User: The target is interleukin-1 from a laurasiatherian mammal, possibly a single domain of it, and the binder is a 91-residue minibinder.

Target sequence: MSFLEDSGVKMESEDWERDEPHGCSEDLARSPLEPGPSLTSISSAHSCPKVKALYPEKFSIHDQDHKVLVLDSDTLRAVPFKTYIRPEMFFVLASSLSSASKEKGSPILLAVCKGELCLCCEKDKRQSQPSLQLKKKKLTNLAAQKESARQPFIFYRTKVGSQNRLESAAHPGWFICTSCNSGEPVGVTNVLGKRKHTEFSFHRAETSPSEVSG

Starting binder: GRRRRYIRRVRREFRRFRRRYRRTGDYSSSYYRFGVAIDAAGVFDAFSDEEMARISSNFNDRIDRYGDDDNRVVLRQMLRLERSLIRVLRQ

A model of the two together, with the target as the first chain:
């Protein structure tokens, strides 16, 4: 086995199997959410009943300046897209709150790192203001917890034109944001329109056929 | 020449990637830092847009297909990436 990476490949085709193994038509029939604009103005519309909790939707998320998000150690950063960048994939589940309001938008849970790092808005006792944090939790486990445990992880997704705002449920008035400067951490802010971008485009990723066994 | 300097930089940055990845287990951060360092050194100036797109697409497709949760798989794909970059830099 002299050379696995290059074996049998003269060159142009790395024995790579560009075709995914596929199931795309069946996946469509069994996706966790009926597609369409399910995460847009959802507070007034309905998504698929009761199936969402098992199958997180996958999105690439870009800010207003078209920056993509990357995970750098324990820090989520917004950077300009370049072909070598692998944008971090977000895993999203709808989550209910007993105090849900149509005006607030759709409550969602957000995770990165294949659903193992959940986004959370909490006030650290060392700080006077809440901050965005990544907590080591499996998204599907978090989704099954009681409402009080979920609330710091819930963001209301609200359409603003063709973009979305993500407001912390635990800290009303605080929105996920990126800096206008490249490479700075993703955070939260309560001040809109000042050198911070609080609006994001969600780009649905093709459903990975990573199956239901999770 | 310039290409030989780029090859040395690619090899150096790959060693840094390996050390960081073995220490942290953090593929996403380690890959990101590798790419930023290579780009900042100007290495990609020696690549056409088509070559970059092909190399990146092939790498991403393999990572997506084989996963990024097994250290041996990740290191093998990164070795392939390093070798693909060096191949272009040599001509």
């Amino acid at each position: 086995m002299s050379f696995l990476e290059d074996s049998g490949v003269k060159m142009e085709s790395e024995d790579w199997e560009r075709d995914e193994p596929h199931g795309c038509s069946e996946d469509l029939a069994r996706s966790p959410l009926e597609p369409g604009p399910s995460l847009t103005s959802i507070s007034s519309a309905h998504s698929c009943p009761k199936v969402k909790a098992l199958y997180p939707e996958k999105f690439s998320i870009h800010d207003q300046d078209h920056k993509v998000l990357v995970l750098d150690s324990d820090t989520l950063r917004a950077v300009p897209f370049k072909t070598y960048i692998r944008p971090e994939m977000f895993f999203v589940l709808a989550s209910s709150l007993s105090s849900a309001s149509k005006e607030k938008g759709s409550p969602i849970l957000l995770a990165v790192c294949k659903g193992e790092l959940c986004l959370c808005c909490e006030k650290d006792k060392r700080q006077s203001q809440p901050s965005l944090q990544l907590k080591k939790k499996k998204l599907t486990n978090l989704a099954a917890q009681k409402e009080s445990a979920r609330q710091p992880f819930i963001f209301y997704r609200t359409k603003v034109g063709s973009q979305n705002r993500l407001e912390s449920a635990a800290h009303p008035g605080w929105f996920i944001c990126t800096s206008c400067n490249s490479g700075e951490p993703v955070g939260v802010t309560n001040v809109l329109g000042k050198r911070k971008h609080t609006e994001f485009s969600f780009h649905r990723a093709e459903t990975s056929p990573s199956e239901v066994s999770g | 020449g310039r290409r030989r300097r780029y090859i040395r930089r690619v090899r150096r940055e790959f060693r840094r990637f390996r050390r960081r990845y073995r220490r942290t287990g953090d593929y996403s951060s380690s890959y990101y830092r590798f790419g930023v360092a290579i780009d900042a050194a100007g290495v990609f100036d020696a690549f056409s847009d088509e070559e970059m797109a092909r190399i990146s697409s092939n790498f991403n497709d393999r990572i997506d297909r084989y996963g990024d949760d097994d250290n041996r798989v990740v290191l093998r794909q990164m070795l392939r990436l390093e070798r693909s970059l060096i191949r272009v830099l040599r001509q």

Where do they meet?

Advisor: The site spans target strand residues, including V70, L71, D72 and V79, and loops carrying S73, K82 to R86, and K114. The binder faces it mainly with helices 2 and 3. Every structure and binding effect here is computed, not measured.

User: The first candidate edits D to T at position 64, in helix 3, where the aspartate forms a salt bridge with target R86. Is it a better, worse or equivalent binder?

Advisor: A worse one, by prediction, with no reliable placement on the target. Threonine is uncharged, so losing the pairing with R86 is the likely cost. The start remains the best design so far.

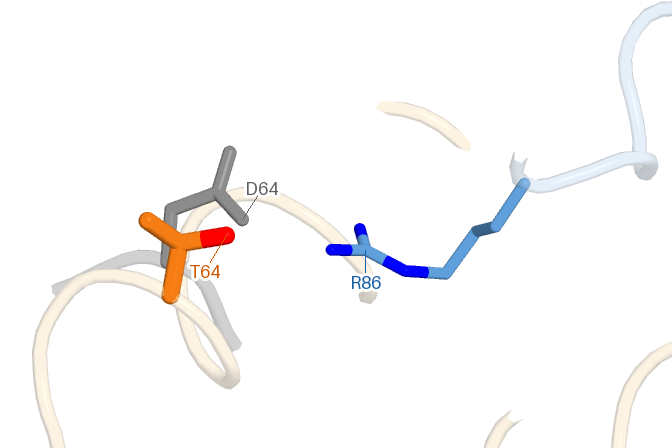
D to T at binder position 64 beside target R86, with the old side chain gray, the new one orange and the target blue. In every panel, a dashed line is a polar contact in that particular model; the text follows the consensus of the predictions, so the two can differ.

User: Binder Y32, in helix 2, rests against target V70, D72, V79 and I85. True or false: Y to H at position 32 changes binding very little.

Advisor: False; predicted binding deteriorates, and the bound arrangement is uncertain. The smaller, more polar histidine probably covers this mostly hydrophobic patch less well.

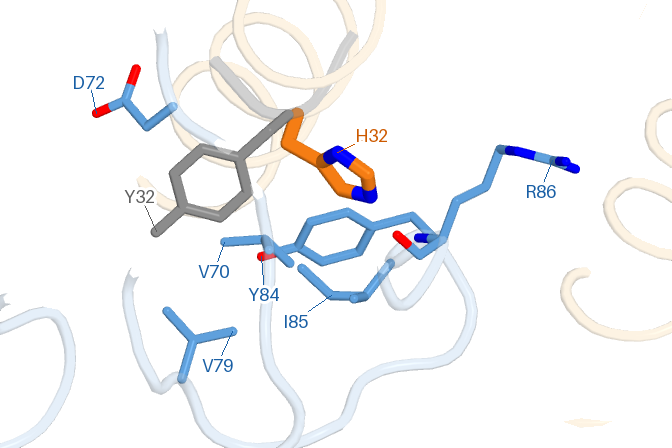
Y to H at binder position 32, with target V70, D72, V79 and I85.

User: Next come S to N at position 29 and D to Y at position 69. Binder S29, in helix 2, hydrogen-bonds to target D72 and the backbones of L71 and S73, while loop residue D69 grazes target K114. How does binding shift, if at all?

Advisor: It is predicted to shift downward, with no dependable pose. Asparagine may crowd the target strand, but neither edit can be blamed alone.

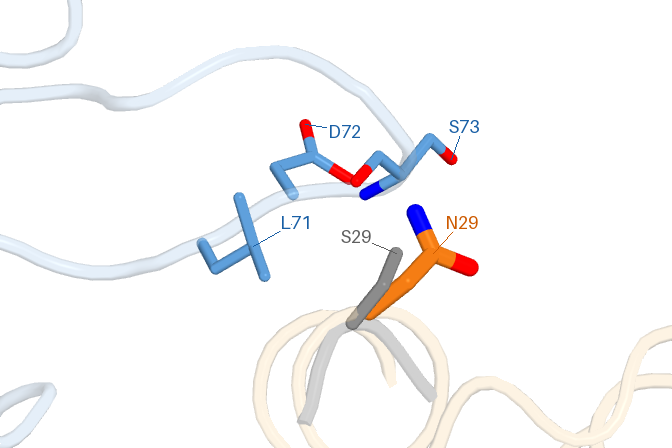
S to N at binder position 29, with target L71, D72 and S73.

User: Take Y to F at position 31 with G to A at position 35, both in helix 2. Binder Y31 lies against target Y84 and R86 and hydrogen-bonds to the Y84 backbone; G35 only brushes Y84. Is this candidate a downgrade?

Advisor: Yes, a predicted downgrade, and its placement is unresolved. Phenylalanine lacks the bonding hydroxyl, and alanine adds bulk near Y84. Either could matter.

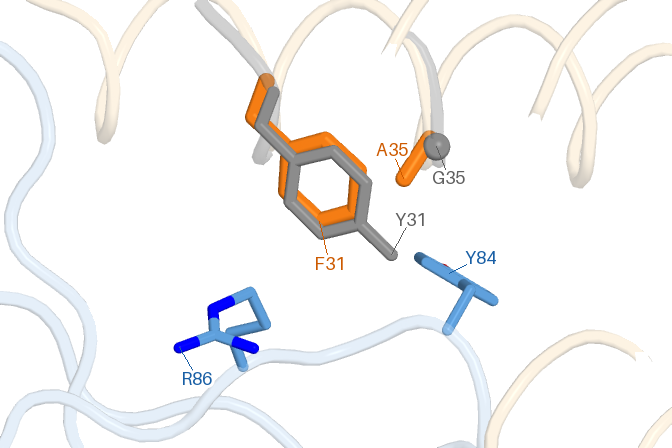
Y to F at binder position 31 and G to A at position 35, with target Y84 and R86.

User: Summarise the consequence of Y to R at position 32, replacing the ring that covers target V70, D72, V79 and I85.

Advisor: Reduced binding is expected, and no clear pose emerges. Arginine could in principle pair with D72, but this result and the histidine one suggest that the patch prefers a large aromatic ring.

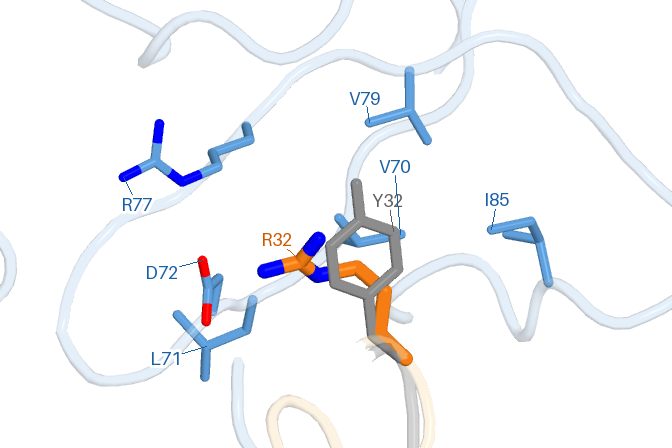
Y to R at binder position 32, with target V70, D72, R77, V79 and I85.

User: Binder R65, in helix 3, has no lasting contact with the target. Which way does R to H at position 65 move affinity?

Advisor: Upward; predicted affinity rises greatly, making this the best design so far. H65 has no lasting contact either. The binder repositions, losing the packing of its Y27 against target R86 and the backbone bond from its S29 to target L71. The contacts do not explain the gain.

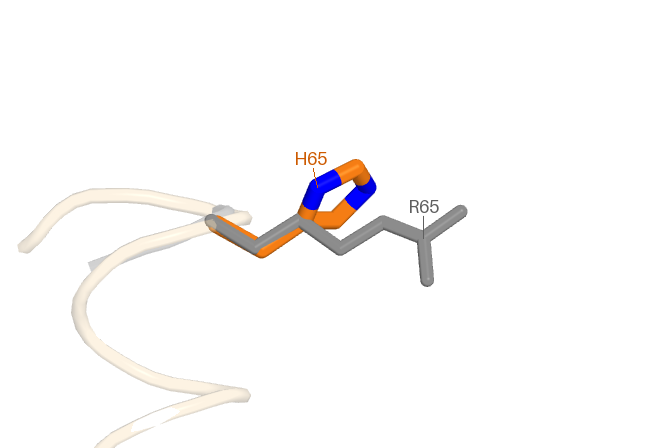
R to H at binder position 65, with no target residue near enough to draw.

User: With H65 carried forward, evaluate D to E at position 68, a loop residue salt-bridged to target K114. Better, worse or equivalent?

Advisor: A worse binder, as modelled. The pose moves, and E68 pairs with target R86 instead. The longer side chain may put its charge where it is less useful, since binder D64 already serves R86.

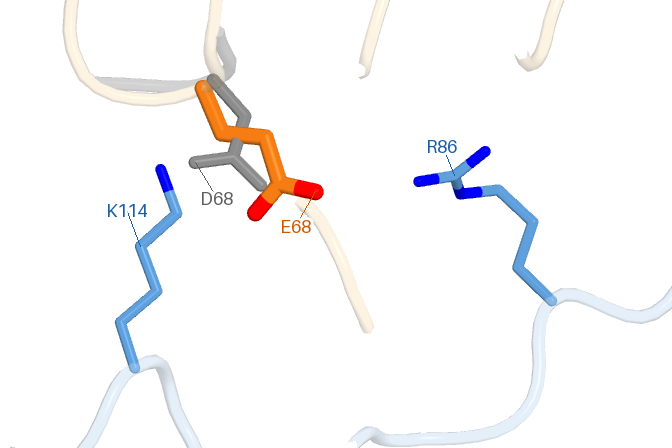
D to E at binder position 68, with target R86 and K114.

User: Y to L at position 31 replaces the tyrosine that bonds to the target Y84 backbone and leans on Y84 and R86. True or false: binding hardly changes.

Advisor: False; computed binding deteriorates sharply, leaving no trustworthy pose. Leucine has neither ring nor hydroxyl, and so probably gives up both packing and a hydrogen bond.

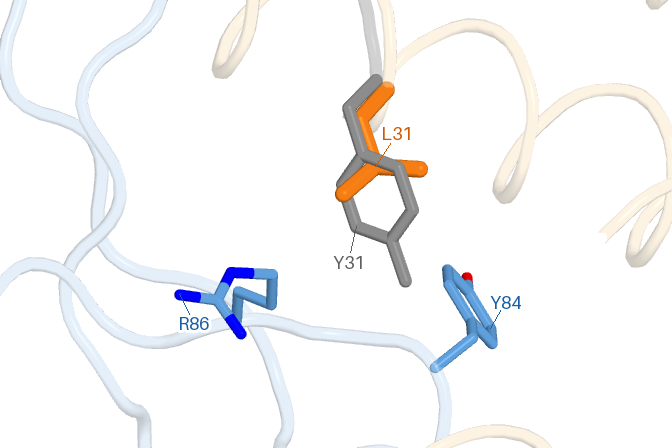
Y to L at binder position 31, with target Y84 and R86.

User: Binder Y27, in helix 2, now only skims target R86, and M52, in helix 3, scarcely reaches target T83. How does binding shift, if at all, with Y to Q at position 27 plus M to Y at position 52?

Advisor: It shifts far downward in the prediction, and the binder cannot be placed with confidence. Such faint contacts do not account for the drop, and the two edits cannot be separated.

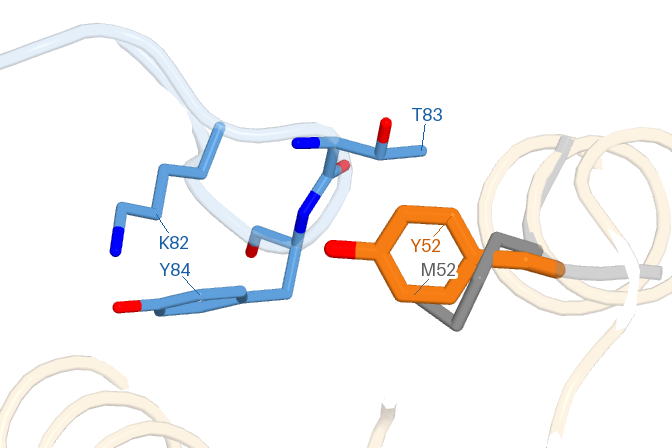
M to Y at binder position 52, with target K82, T83 and Y84.

User: Binder S29 now sits against target D72 and hydrogen-bonds to D72 and S73. Should S to G at position 29 count as a downgrade?

Advisor: No, it is a large predicted upgrade and becomes the best design so far. The binder resettles, and G29 makes a backbone-to-backbone hydrogen bond with target L71. Binder S28 also bonds to the L71 backbone, and binder D26 bonds to target S73, though it comes near the like-charged D72. Removing the side chain probably lets this end of helix 2 fit more closely against the strand.

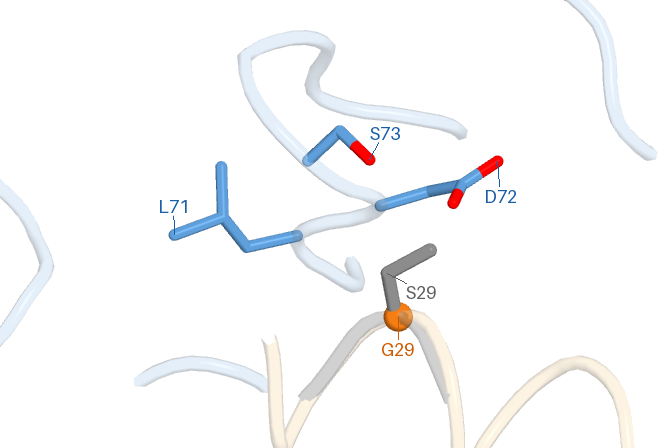
S to G at binder position 29, with target L71, D72 and S73.

User: Keeping G29 and H65, predict the direction for N to D at position 60, in helix 3, where the asparagine hydrogen-bonds to target R86.

Advisor: Downward; affinity is expected to drop. In an altered pose, D60 lies against R86 and forms a salt bridge. Another acid so near binder D64 may cost more in repulsion and lost hydration than the bridge returns.

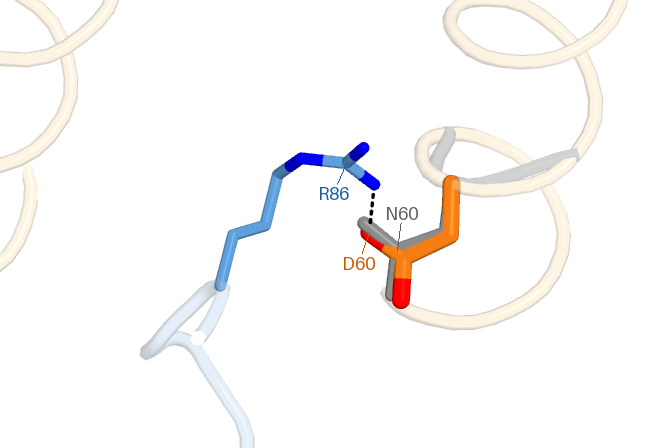
N to D at binder position 60, with target R86.

User: Binder loop residue D26 hydrogen-bonds to the side chain and backbone of target S73, close to the negative D72. Is D to A at position 26 better, worse or equivalent?

Advisor: Far worse in predicted binding, with no settled pose. The bonds to S73 seem to be worth more than relief from the repulsion.

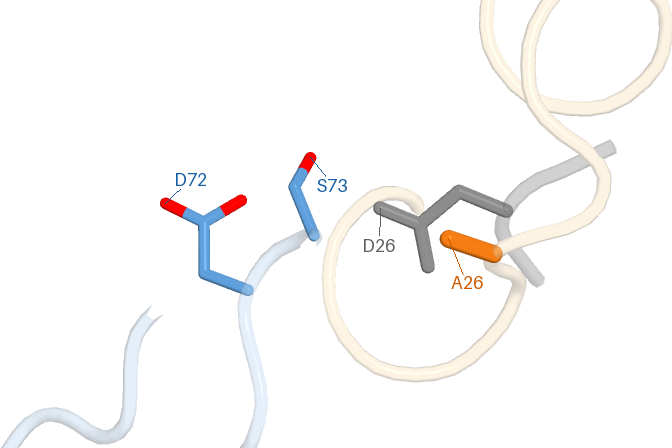
D to A at binder position 26, with target D72 and S73.

User: Binder G29 bonds to the target L71 backbone, and loop residue F44 contacts target Y84. True or false: G to S at position 29 with F to L at position 44 makes little difference.

Advisor: False; modelled binding deteriorates greatly. L44 still contacts Y84, and S29 bonds to target D72 and S73. However, the pose changes, and the bonds from binder positions 28 and 29 to L71 disappear, as does that from D26 to the S73 side chain. The earlier glycine result points to serine as a likely cause, though leucine may contribute.

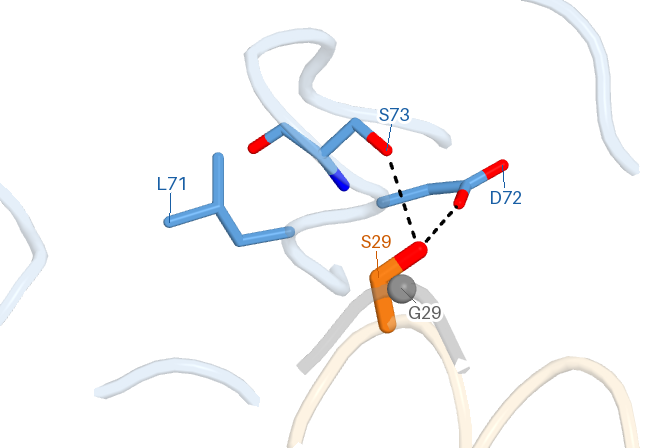
G to S at binder position 29, with target L71, D72 and S73.

User: Does binding shift with N to H at position 60, replacing the amide that hydrogen-bonds to target R86?

Advisor: It shifts downward, by prediction. H60 touches R86 without that bond. As the binder moves, its S56 settles against target T83, but its Y31 loses packing with R86 and its D69 loses a salt bridge to target K114. Together with the aspartate result, this suggests that a neutral amide suits the position.

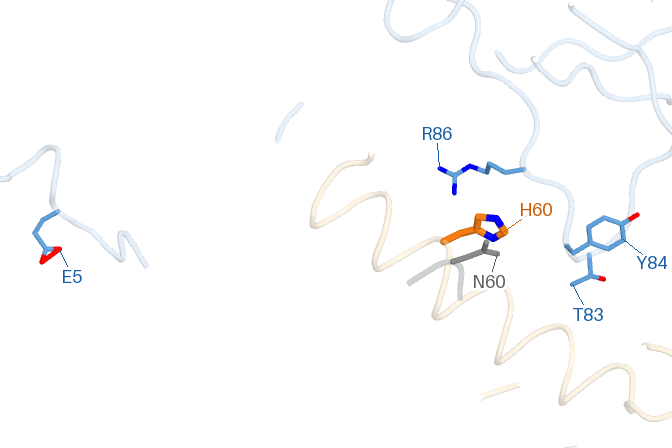
N to H at binder position 60, with target T83, Y84 and R86.

User: Consider Y to F at position 27 with S to F at position 56. Binder Y27 grazes target R86, and S56, in helix 3, hydrogen-bonds to the target T83 backbone. Is that a downgrade?

Advisor: No, a predicted upgrade, and both edits are kept. The pose adjusts, with F27 still just brushing R86 and F56 lying across target T83 and Y84. That broader packing plausibly outweighs the lost hydrogen bond, although neither edit is tested alone.

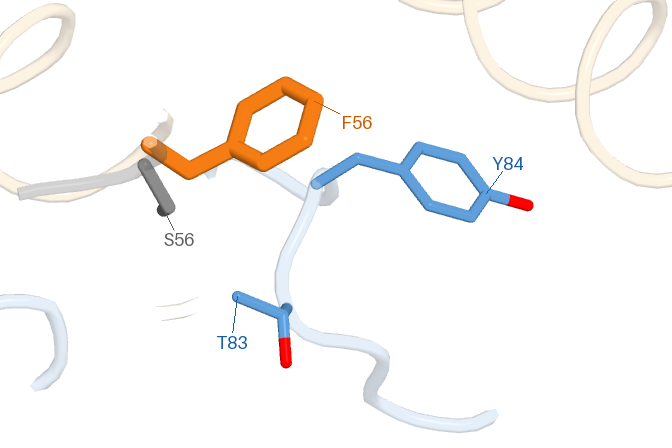
S to F at binder position 56, with target T83 and Y84.

User: Which design is best overall?

Advisor: That last candidate, which carries F27, G29, F56 and H65. Its predicted binding is far better than the start's, and its interface is modelled with confidence.

Final binder: GRRRRYIRRVRREFRRFRRRYRRTGDFSGSYYRFGVAIDAAGVFDAFSDEEMARIFSNFNDRIDHYGDDDNRVVLRQMLRLERSLIRVLRQ

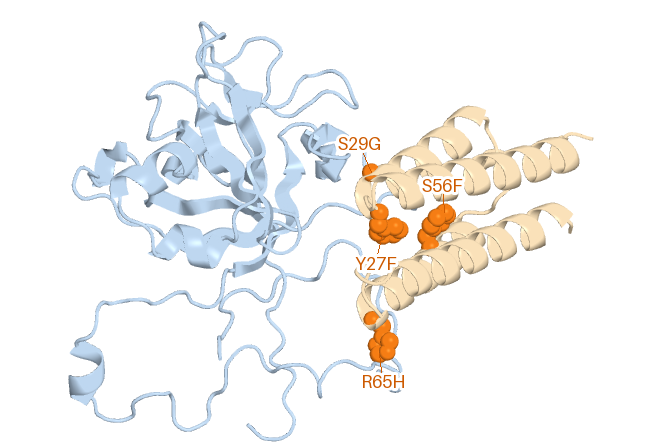
The whole final complex, with the target pale blue, the binder pale orange and side chains that differ from the start as orange spheres.

User: What does this target want from a binder?

Advisor: The predictions favor two tyrosines in binder helix 2: Y32 over target V70, V79 and I85, and Y31 against target Y84 and R86. Beside target L71 and S73, they favor glycine at binder position 29 and a hydrogen-bonding aspartate at 26. Target R86 suits a neutral amide at 60 and an aspartate at 64, while target K114 pairs with binder D68 and D69.

Binder R33 and D39 form salt bridges to target D72 and K82, though neither is varied. Phenylalanines at 27 and 56 are favored as a pair, and histidine at 65 for reasons the contacts leave open.

The predictions argue against a side chain at 29, leucine at 31, histidine or arginine at 32, removing the acid at 26 or 64, lengthening it at 68, and aspartate or histidine at 60.